# Fitting a minibinder to the helical surface of MntR

The surface covered by this binder lay mostly on helices of the transcriptional regulator MntR. It combined leucines, alanines and glycines, which offered nonpolar packing and room for close approach, with serines, acidic residues and many basic side chains, some on an adjoining loop. An 80-residue minibinder met this surface with its second and third helices.

Target sequence: MEELSQSLEDYLEAVYTLSRADGRARASRVSALLGVSKPSVNSAMKTLSARGFVSQERYGSITLTPSGEKAGAEVASRHSLLKDFFVAILGLPEADAEKNACRAEHALSRAAVARLGGLSLFLKAPARRGTLAAARRAVTGRAQA

Starting binder sequence: NKIKTLDDAKKRADEIAEEAKKTGDVEKAEEKMAEAYEEFLEEYRKRNPGSGNEEEEFELFYQLFSYIIVLMDRLKAALQ

Modelled complex:
Amino acid sequence: MEELSQSLEDYLEAVYTLSRADGRARASRVSALLGVSKPSVNSAMKTLSARGFVSQERYGSITLTPSGEKAGAEVASRHSLLKDFFVAILGLPEADAEKNACRAEHALSRAAVARLGGLSLFLKAPARRGTLAAARRAVTGRAQA
Amino acid sequence: NKIKTLDDAKKRADEIAEEAKKTGDVEKAEEKMAEAYEEFLEEYRKRNPGSGNEEEEFELFYQLFSYIIVLMDRLKAALQ
Repeated sequence: MEELSQSLEDYLEAVYTLSRADGRARASRVSALLGVSKPSVNSAMKTLSARGFVSQERYGSITLTPSGEKAGAEVASRHSLLKDFFVAILGLPEADAEKNACRAEHALSRAAVARLGGLSLFLKAPARRGTLAAARRAVTGRAQA
Repeated sequence: NKIKTLDDAKKRADEIAEEAKKTGDVEKAEEKMAEAYEEFLEEYRKRNPGSGNEEEEFELFYQLFSYIIVLMDRLKAALQ
């Protein structure tokens, strides 16, 4: 899959999110969600369409292609995965994890995010319940250790 | 082993999420999702031994964990 720029990823994620909420995404709703002008949305949609991620329909409606749905889901999951890792594995407070996820989601390579996700799922399996608890104690600096 | 394909794994994740909506036990759902992911990984590697298709393996595992993460986010929102 050809790599998208950070801003194009934001547009694709917006289309993905609105498609799940409303059944379709409209350029006006993308504009409102991202706080950008409609001409900027239209330009981004042309680029995404040329790369096979979206189709622009009548009356300003935008639909995801199968490739667009896959890429959109991938971008949307990145933030959630990082937040989960920070809370579940590292024990950060929710608000702190949210800030760090926002900062990190565009900085990490696709492979790094995938490895963090795999590690999180590995440690969350029942067989490693004790291992996760020990890791949490080690990184939080618990006094009664 | 019951989980043989990506679709099987997604179906199992859906079932776990539906059960958790009834019980409210998000922590148990997370453990079961992790177990389902591990089962898929083990089964896939048994059926595809060797180094043949590392890119395909990466894409399948990435798709499954992405599916699980989105599903867990929706579950948590539904239970609030």

None of these binders was made or assayed; all structures and outcomes were computed. Each mutant was built from, and compared with, the parent sequence, meaning the best design up to that point. All swaps were in the binder.

## 1. Position 30

Glu30 to Gln neutralized a helix 2 residue that formed a salt bridge with MntR Lys124 but also sat near the target's like-charged Asp84. The mutant underperformed in silico. No reliable binding pose emerged, so the explanation was tentative: losing the attraction may have cost more than relieving the repulsion gained.

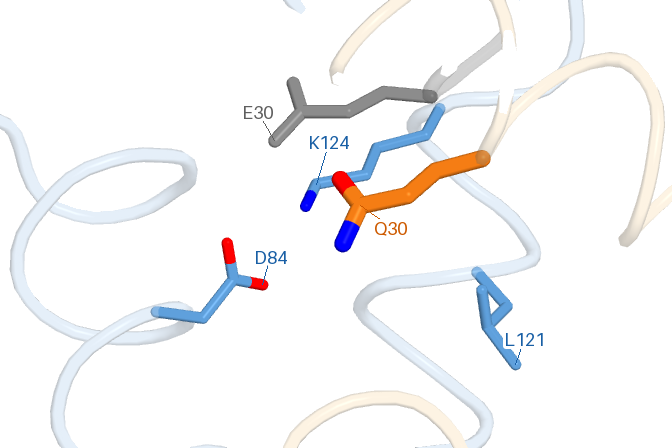
Glu30 to Gln, overlaid on the parent's pose, with the old side chain gray, the new one orange, and MntR Asp84, Leu121 and Lys124 blue. Only one of the repeated predictions is pictured each time, with dashes for its possible hydrogen bonds; only those that persist from model to model count as bonds in the text.

## 2. Positions 35 and 68

Glu35 to Asp shortened a side chain that grazed MntR Pro126, while Ile68 to Ser replaced a helix 3 residue resting against MntR Leu121. The pair was expected to reduce affinity. The binder's placement became uncertain; lost hydrophobic cover for the leucine was a plausible cause, though neither swap was tried alone.

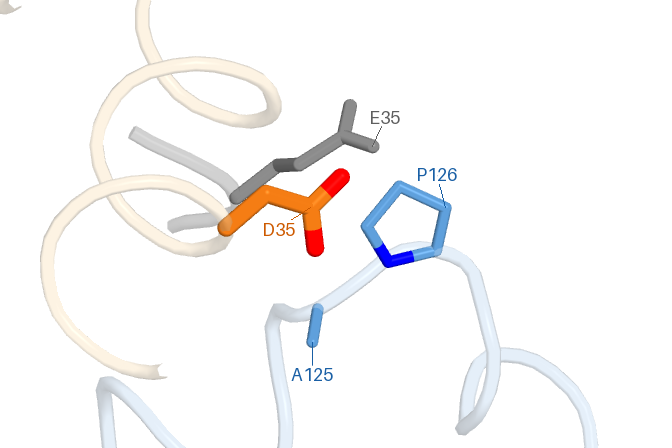
Glu35 to Asp beside MntR Ala125 and Pro126.

## 3. Positions 30, 58 and 70

This mutant combined Glu30 to Asp, Phe58 to Glu and Val70 to Tyr. Glu30 had paired with MntR Lys124, Phe58 had covered the target's Arg110, Ala111 and Ala114, and Val70 had just reached its Ser77. Together the swaps underperformed in silico. Without a dependable model of the complex, their effects could not be separated.

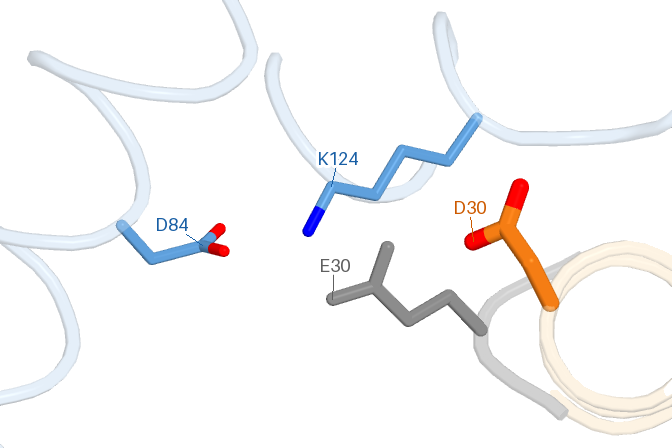
Glu30 to Asp, overlaid on the parent's pose near MntR Asp84 and Lys124.

## 4. Positions 65 and 76

Phe65 to Leu removed a helix 3 ring lying against MntR Leu81, Ala114 and Gly117, and Lys76 to Tyr changed a residue at the fringe of MntR Asp84. Reduced affinity was predicted, leaving the starting design as the parent sequence. The pose was unresolved, and contacts could not explain the decline.

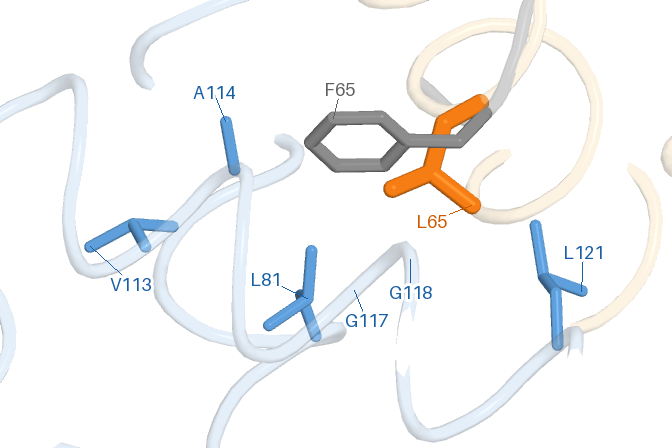
Phe65 to Leu, overlaid on the parent's pose among MntR Leu81, Ala114, Gly117 and Leu121.

## 5. Position 58

Phe58 to Asp put a short acid in helix 3, where the ring had contacted MntR Arg110, Ala111 and Ala114. This mutant outperformed the parent sequence in silico and replaced it.

Asp58 still touched Ala111 and formed a salt bridge with MntR Arg115, while binder Tyr62 gained contact with MntR Val113. A carboxylate probably suited this arginine-flanked patch better than a bulky hydrocarbon did.

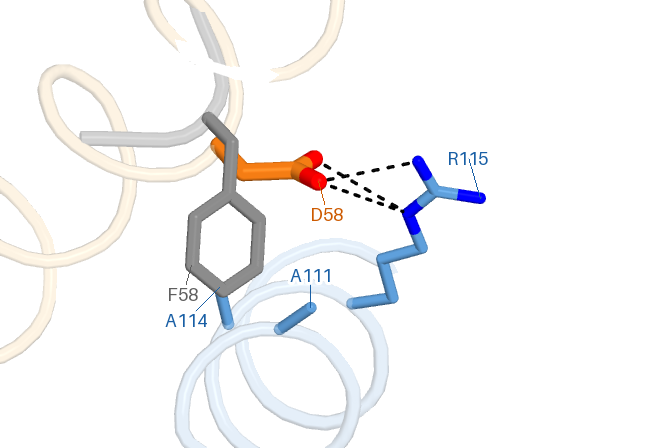
Phe58 to Asp near MntR Ala111, Ala114 and Arg115, with the old binder overlaid on the new pose.

## 6. Positions 58 and 74

Asp58 to His replaced the new partner of MntR Arg115, and Arg74 to Ile removed a positive charge near MntR Arg20. The combination was expected to reduce affinity greatly and gave no trustworthy pose. Histidine could not supply a negative charge, a loss that may have outweighed any relief of repulsion between the arginines.

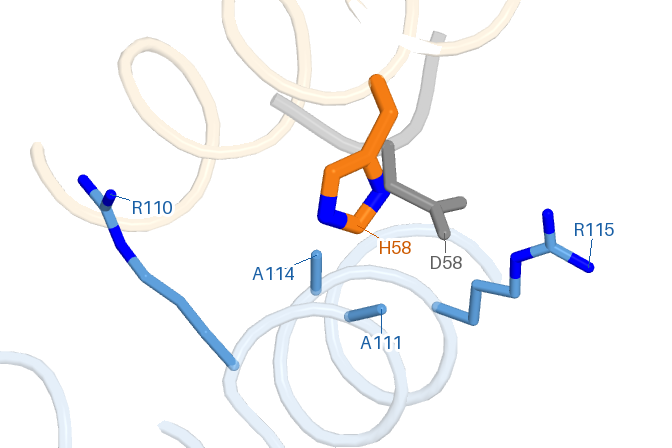
Asp58 to His beside MntR Arg110, Ala111, Ala114 and Arg115.

## 7. Positions 30, 37 and 66

Glu30 to Trp, Tyr37 to Phe and Ser66 to Leu came together. Glu30 had been near MntR Asp84 and Lys124, Tyr37 had leaned on the target's Gly118 and Leu121, and Ser66 had scarcely reached its Ser77. The mutant outperformed in silico by a wide margin and became the parent sequence.

From helix 2, Trp30 lay against MntR Asp84, Leu121 and Lys124, and Phe37 retained the Leu121 contact. From helix 3, Leu66 reached MntR Glu74, Ser77, Arg78 and Leu81. Binder Tyr62 gained a hydrogen bond to MntR Glu74 and left Ala114. Broader nonpolar packing at positions 30 and 66 was the likely benefit, although no single swap could be credited.

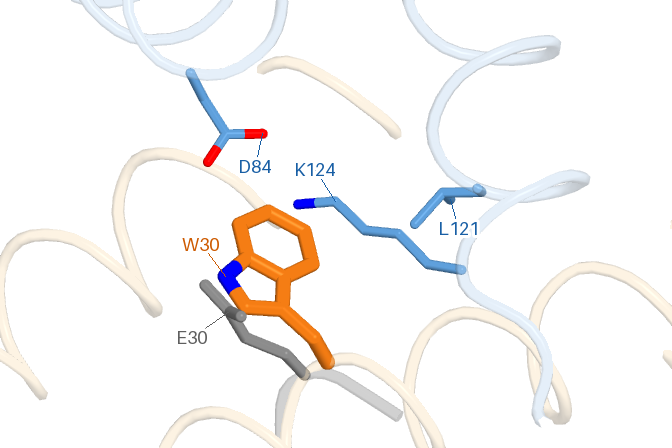
Glu30 to Trp among MntR Asp84, Leu121 and Lys124.

## 8. Positions 37 and 65

Phe37 to Tyr restored a hydroxyl to the ring touching MntR Leu121. Phe65 to Asn replaced a ring that now contacted MntR Ala114, Gly117, Gly118 and Leu121. These swaps were expected to enhance affinity, and both entered the parent sequence.

Tyr37 regained contact with the target's Gly118. Asn65 fitted against MntR Leu81 and Gly117 and hydrogen-bonded to the backbone of Ala114. Alanine and glycine leave a helix backbone relatively exposed, which may have suited a compact polar residue, but the tyrosine could also have contributed.

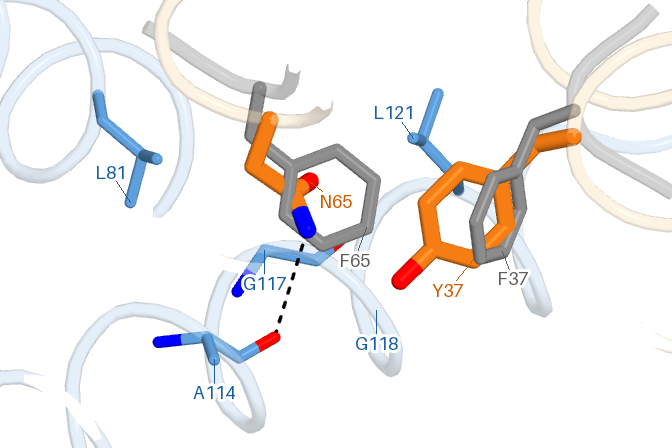
Phe65 to Asn and Phe37 to Tyr around MntR Leu81, Ala114, Gly117, Gly118 and Leu121.

## 9. Positions 37, 58 and 62

Tyr37 to Lys removed the ring over MntR Gly118 and Leu121, and Asp58 to Glu lengthened the acid beside MntR Ala111 and Arg115. Tyr62 to Phe deleted the hydroxyl bonded to MntR Glu74 and Arg78. In silico, the mutant underperformed severely.

Lys37 still touched Leu121 and Glu58 still paired with Arg115, but Phe62 lay against the target's Arg110, Ala111 and Ala114 without hydrogen bonds. Binder Glu31 also lost its salt bridge to MntR Arg129. The missing polar interactions probably accounted for part of the decline.

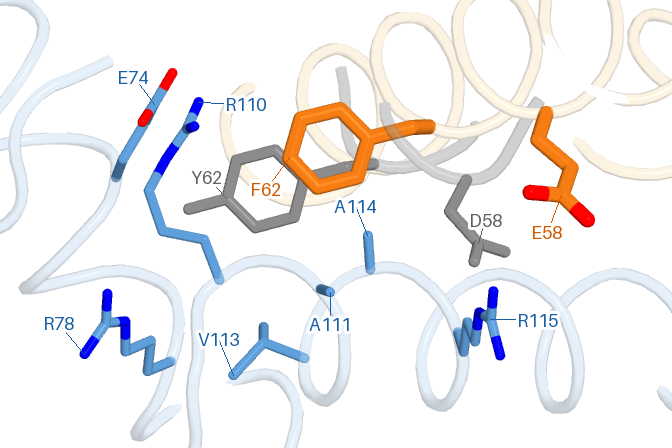
Tyr62 to Phe and Asp58 to Glu near MntR Glu74, Arg78, Arg110 and Arg115.

## 10. Position 66

Leu66 to Tyr enlarged a side chain nestled against MntR Ser77 and Arg78. This swap alone was expected to reduce affinity sharply. Tyr66 contacted MntR Ala73 and Ser77, and hydrogen bonds disappeared from binder Tyr62 to MntR Arg78 and from binder Asn65 to MntR Ala114. The ring was apparently too bulky to fit without disturbing its neighbors.

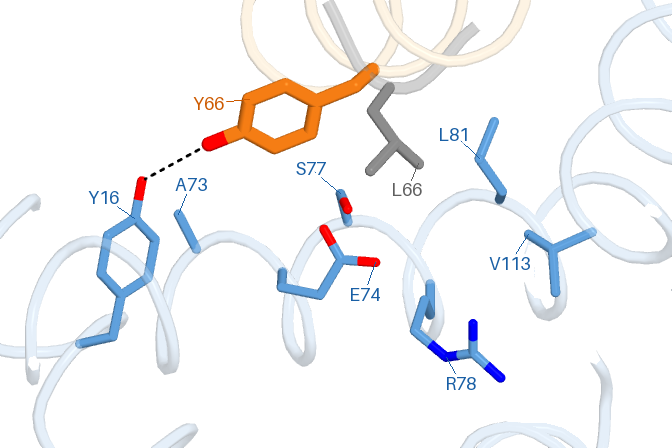
Leu66 to Tyr beside MntR Ala73, Glu74, Ser77 and Arg78.

## 11. Position 31

Glu31 to Trp replaced a helix 2 acid that touched Pro126 and paired with Arg129 on MntR. Predicted affinity was essentially unchanged, and the parent sequence stayed. Trp31 rested against both target residues, while binder Glu27 took up a salt bridge with Arg129, perhaps compensating for the one removed.

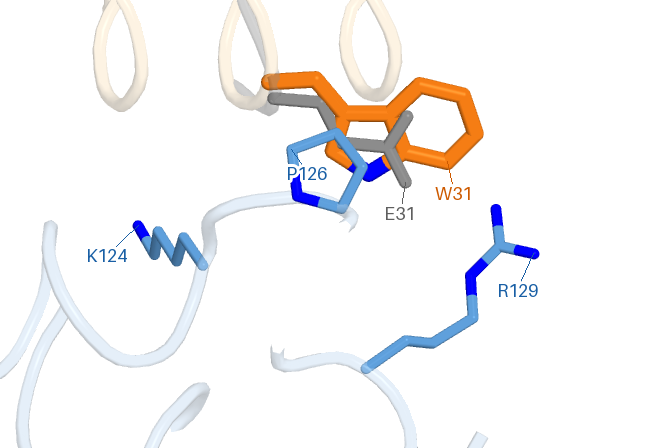
Glu31 to Trp near MntR Lys124, Pro126 and Arg129.

## 12. Positions 35, 54 and 65

Glu35 to Lys and Glu54 to Lys reversed the charges of residues that touched MntR Pro126 and paired with MntR Arg115, respectively. Asn65 to Tyr replaced the amide bonded to the target's Ala114 backbone. The result heavily underperformed the parent sequence in silico.

Lys35 made no lasting contact, Lys54 only brushed Arg115, and Tyr65 met MntR Leu81, Gly117 and Leu121 without the backbone bond. Binder Tyr62 lost its bond to MntR Arg78. Extra positive charge facing a basic surface and crowding at position 65 were both plausible causes.

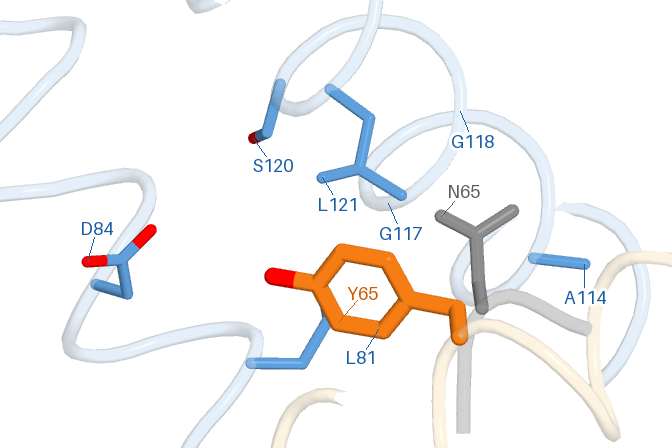
Asn65 to Tyr among MntR Leu81, Ala114, Gly117 and Leu121.

## 13. Position 65

Asn65 to Ser shortened the residue that contacted MntR Leu81 and Gly117 and bonded to Ala114. The mutant roughly matched the parent sequence in silico and was not retained. Ser65 made only glancing contacts, but binder Tyr62 and Leu66 gained packing with MntR Ala114 and Leu81, respectively. Small size may therefore have mattered more here than the backbone hydrogen bond.

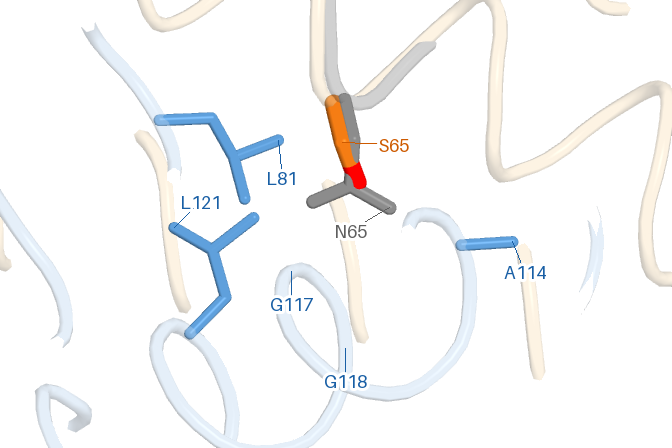
Asn65 to Ser among MntR Leu81, Ala114, Gly117, Gly118 and Leu121.

## 14. Positions 37 and 62

Tyr37 to Gly removed the side chain covering MntR Gly118 and Leu121, while Tyr62 to Phe removed the hydroxyl engaging MntR Glu74 and Arg78. A large reduction in affinity was expected. No convincing pose was found. Lost packing, lost hydrogen bonds and glycine's tendency to destabilize helices could all have contributed.

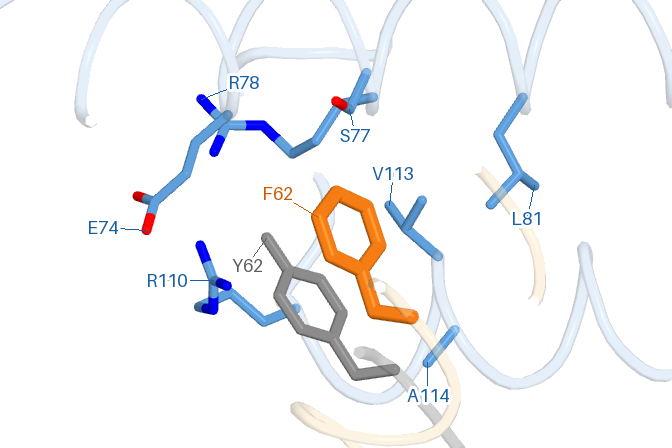
Tyr62 to Phe near MntR Glu74, Arg78, Arg110 and Val113.

## 15. Position 58

Asp58 to Ala removed the carboxylate from the residue that touched MntR Ala111 and paired with Arg115. The mutant underperformed in silico. Ala58 only skimmed MntR Ala114, binder Tyr62 lost its bond to MntR Arg78, and binder Asn65 switched its backbone partner from MntR Ala114 to Gly118. This suggested that aspartate offered something beyond being smaller than phenylalanine, most likely its charge.

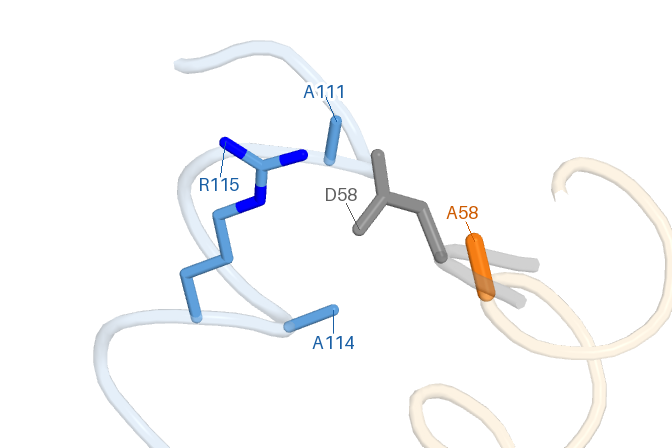
Asp58 to Ala beside MntR Ala111, Ala114 and Arg115.

## 16. Position 69

Ile69 to Asn introduced a polar group where helix 3 had contacted MntR Ser77, Ser80, Leu81 and Asp84. Expected affinity hardly moved, and the parent sequence was kept. Asn69 retained only the Leu81 contact, so the contacts did not explain this tolerance.

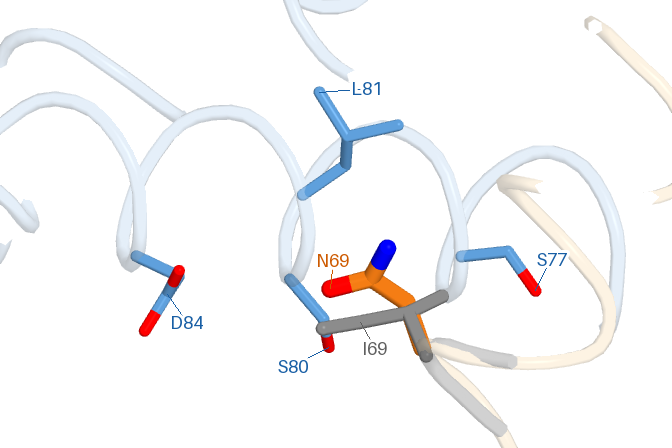
Ile69 to Asn near MntR Ser77, Ser80, Leu81 and Asp84.

## The resulting design and the preferences of MntR

Mutant 8 was the best overall and far outperformed the starting design in silico. It carried Glu30 to Trp, Phe58 to Asp, Phe65 to Asn and Ser66 to Leu, with position 37 back at tyrosine.

Final binder sequence: NKIKTLDDAKKRADEIAEEAKKTGDVEKAWEKMAEAYEEFLEEYRKRNPGSGNEEEEDELFYQLNLYIIVLMDRLKAALQ

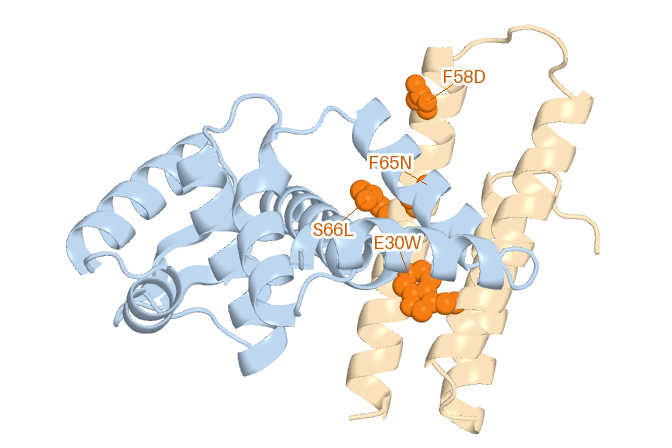
The final complex, with MntR pale blue, the binder pale orange, and side chains differing from the start as orange spheres.

The predictions favored aromatic residues at binder positions 30 and 37 around MntR Leu121, leucine at 66 against MntR Ser77 and Arg78, and a small polar residue, asparagine or serine, at 65. They also favored tyrosine at 62, hydrogen-bonded to MntR Glu74 and Arg78. Support for the aromatics at 30, 37 and 62 came from combined swaps and was less direct.

The clearest single-swap gain came from aspartate at 58, facing MntR Arg115. Binder Glu38, Glu54 and Glu59 extended that charge complementarity to the target's Arg128, Arg115 and Arg110, whereas positions 31 and 69 each tolerated a substitution. The predictions disfavored tyrosine at 66, glutamine at 30 and loss of the acid at 58, along with combinations that stripped the ring from 37 and the hydroxyl from 62, or that crowded 65 while adding lysines opposite this basic surface.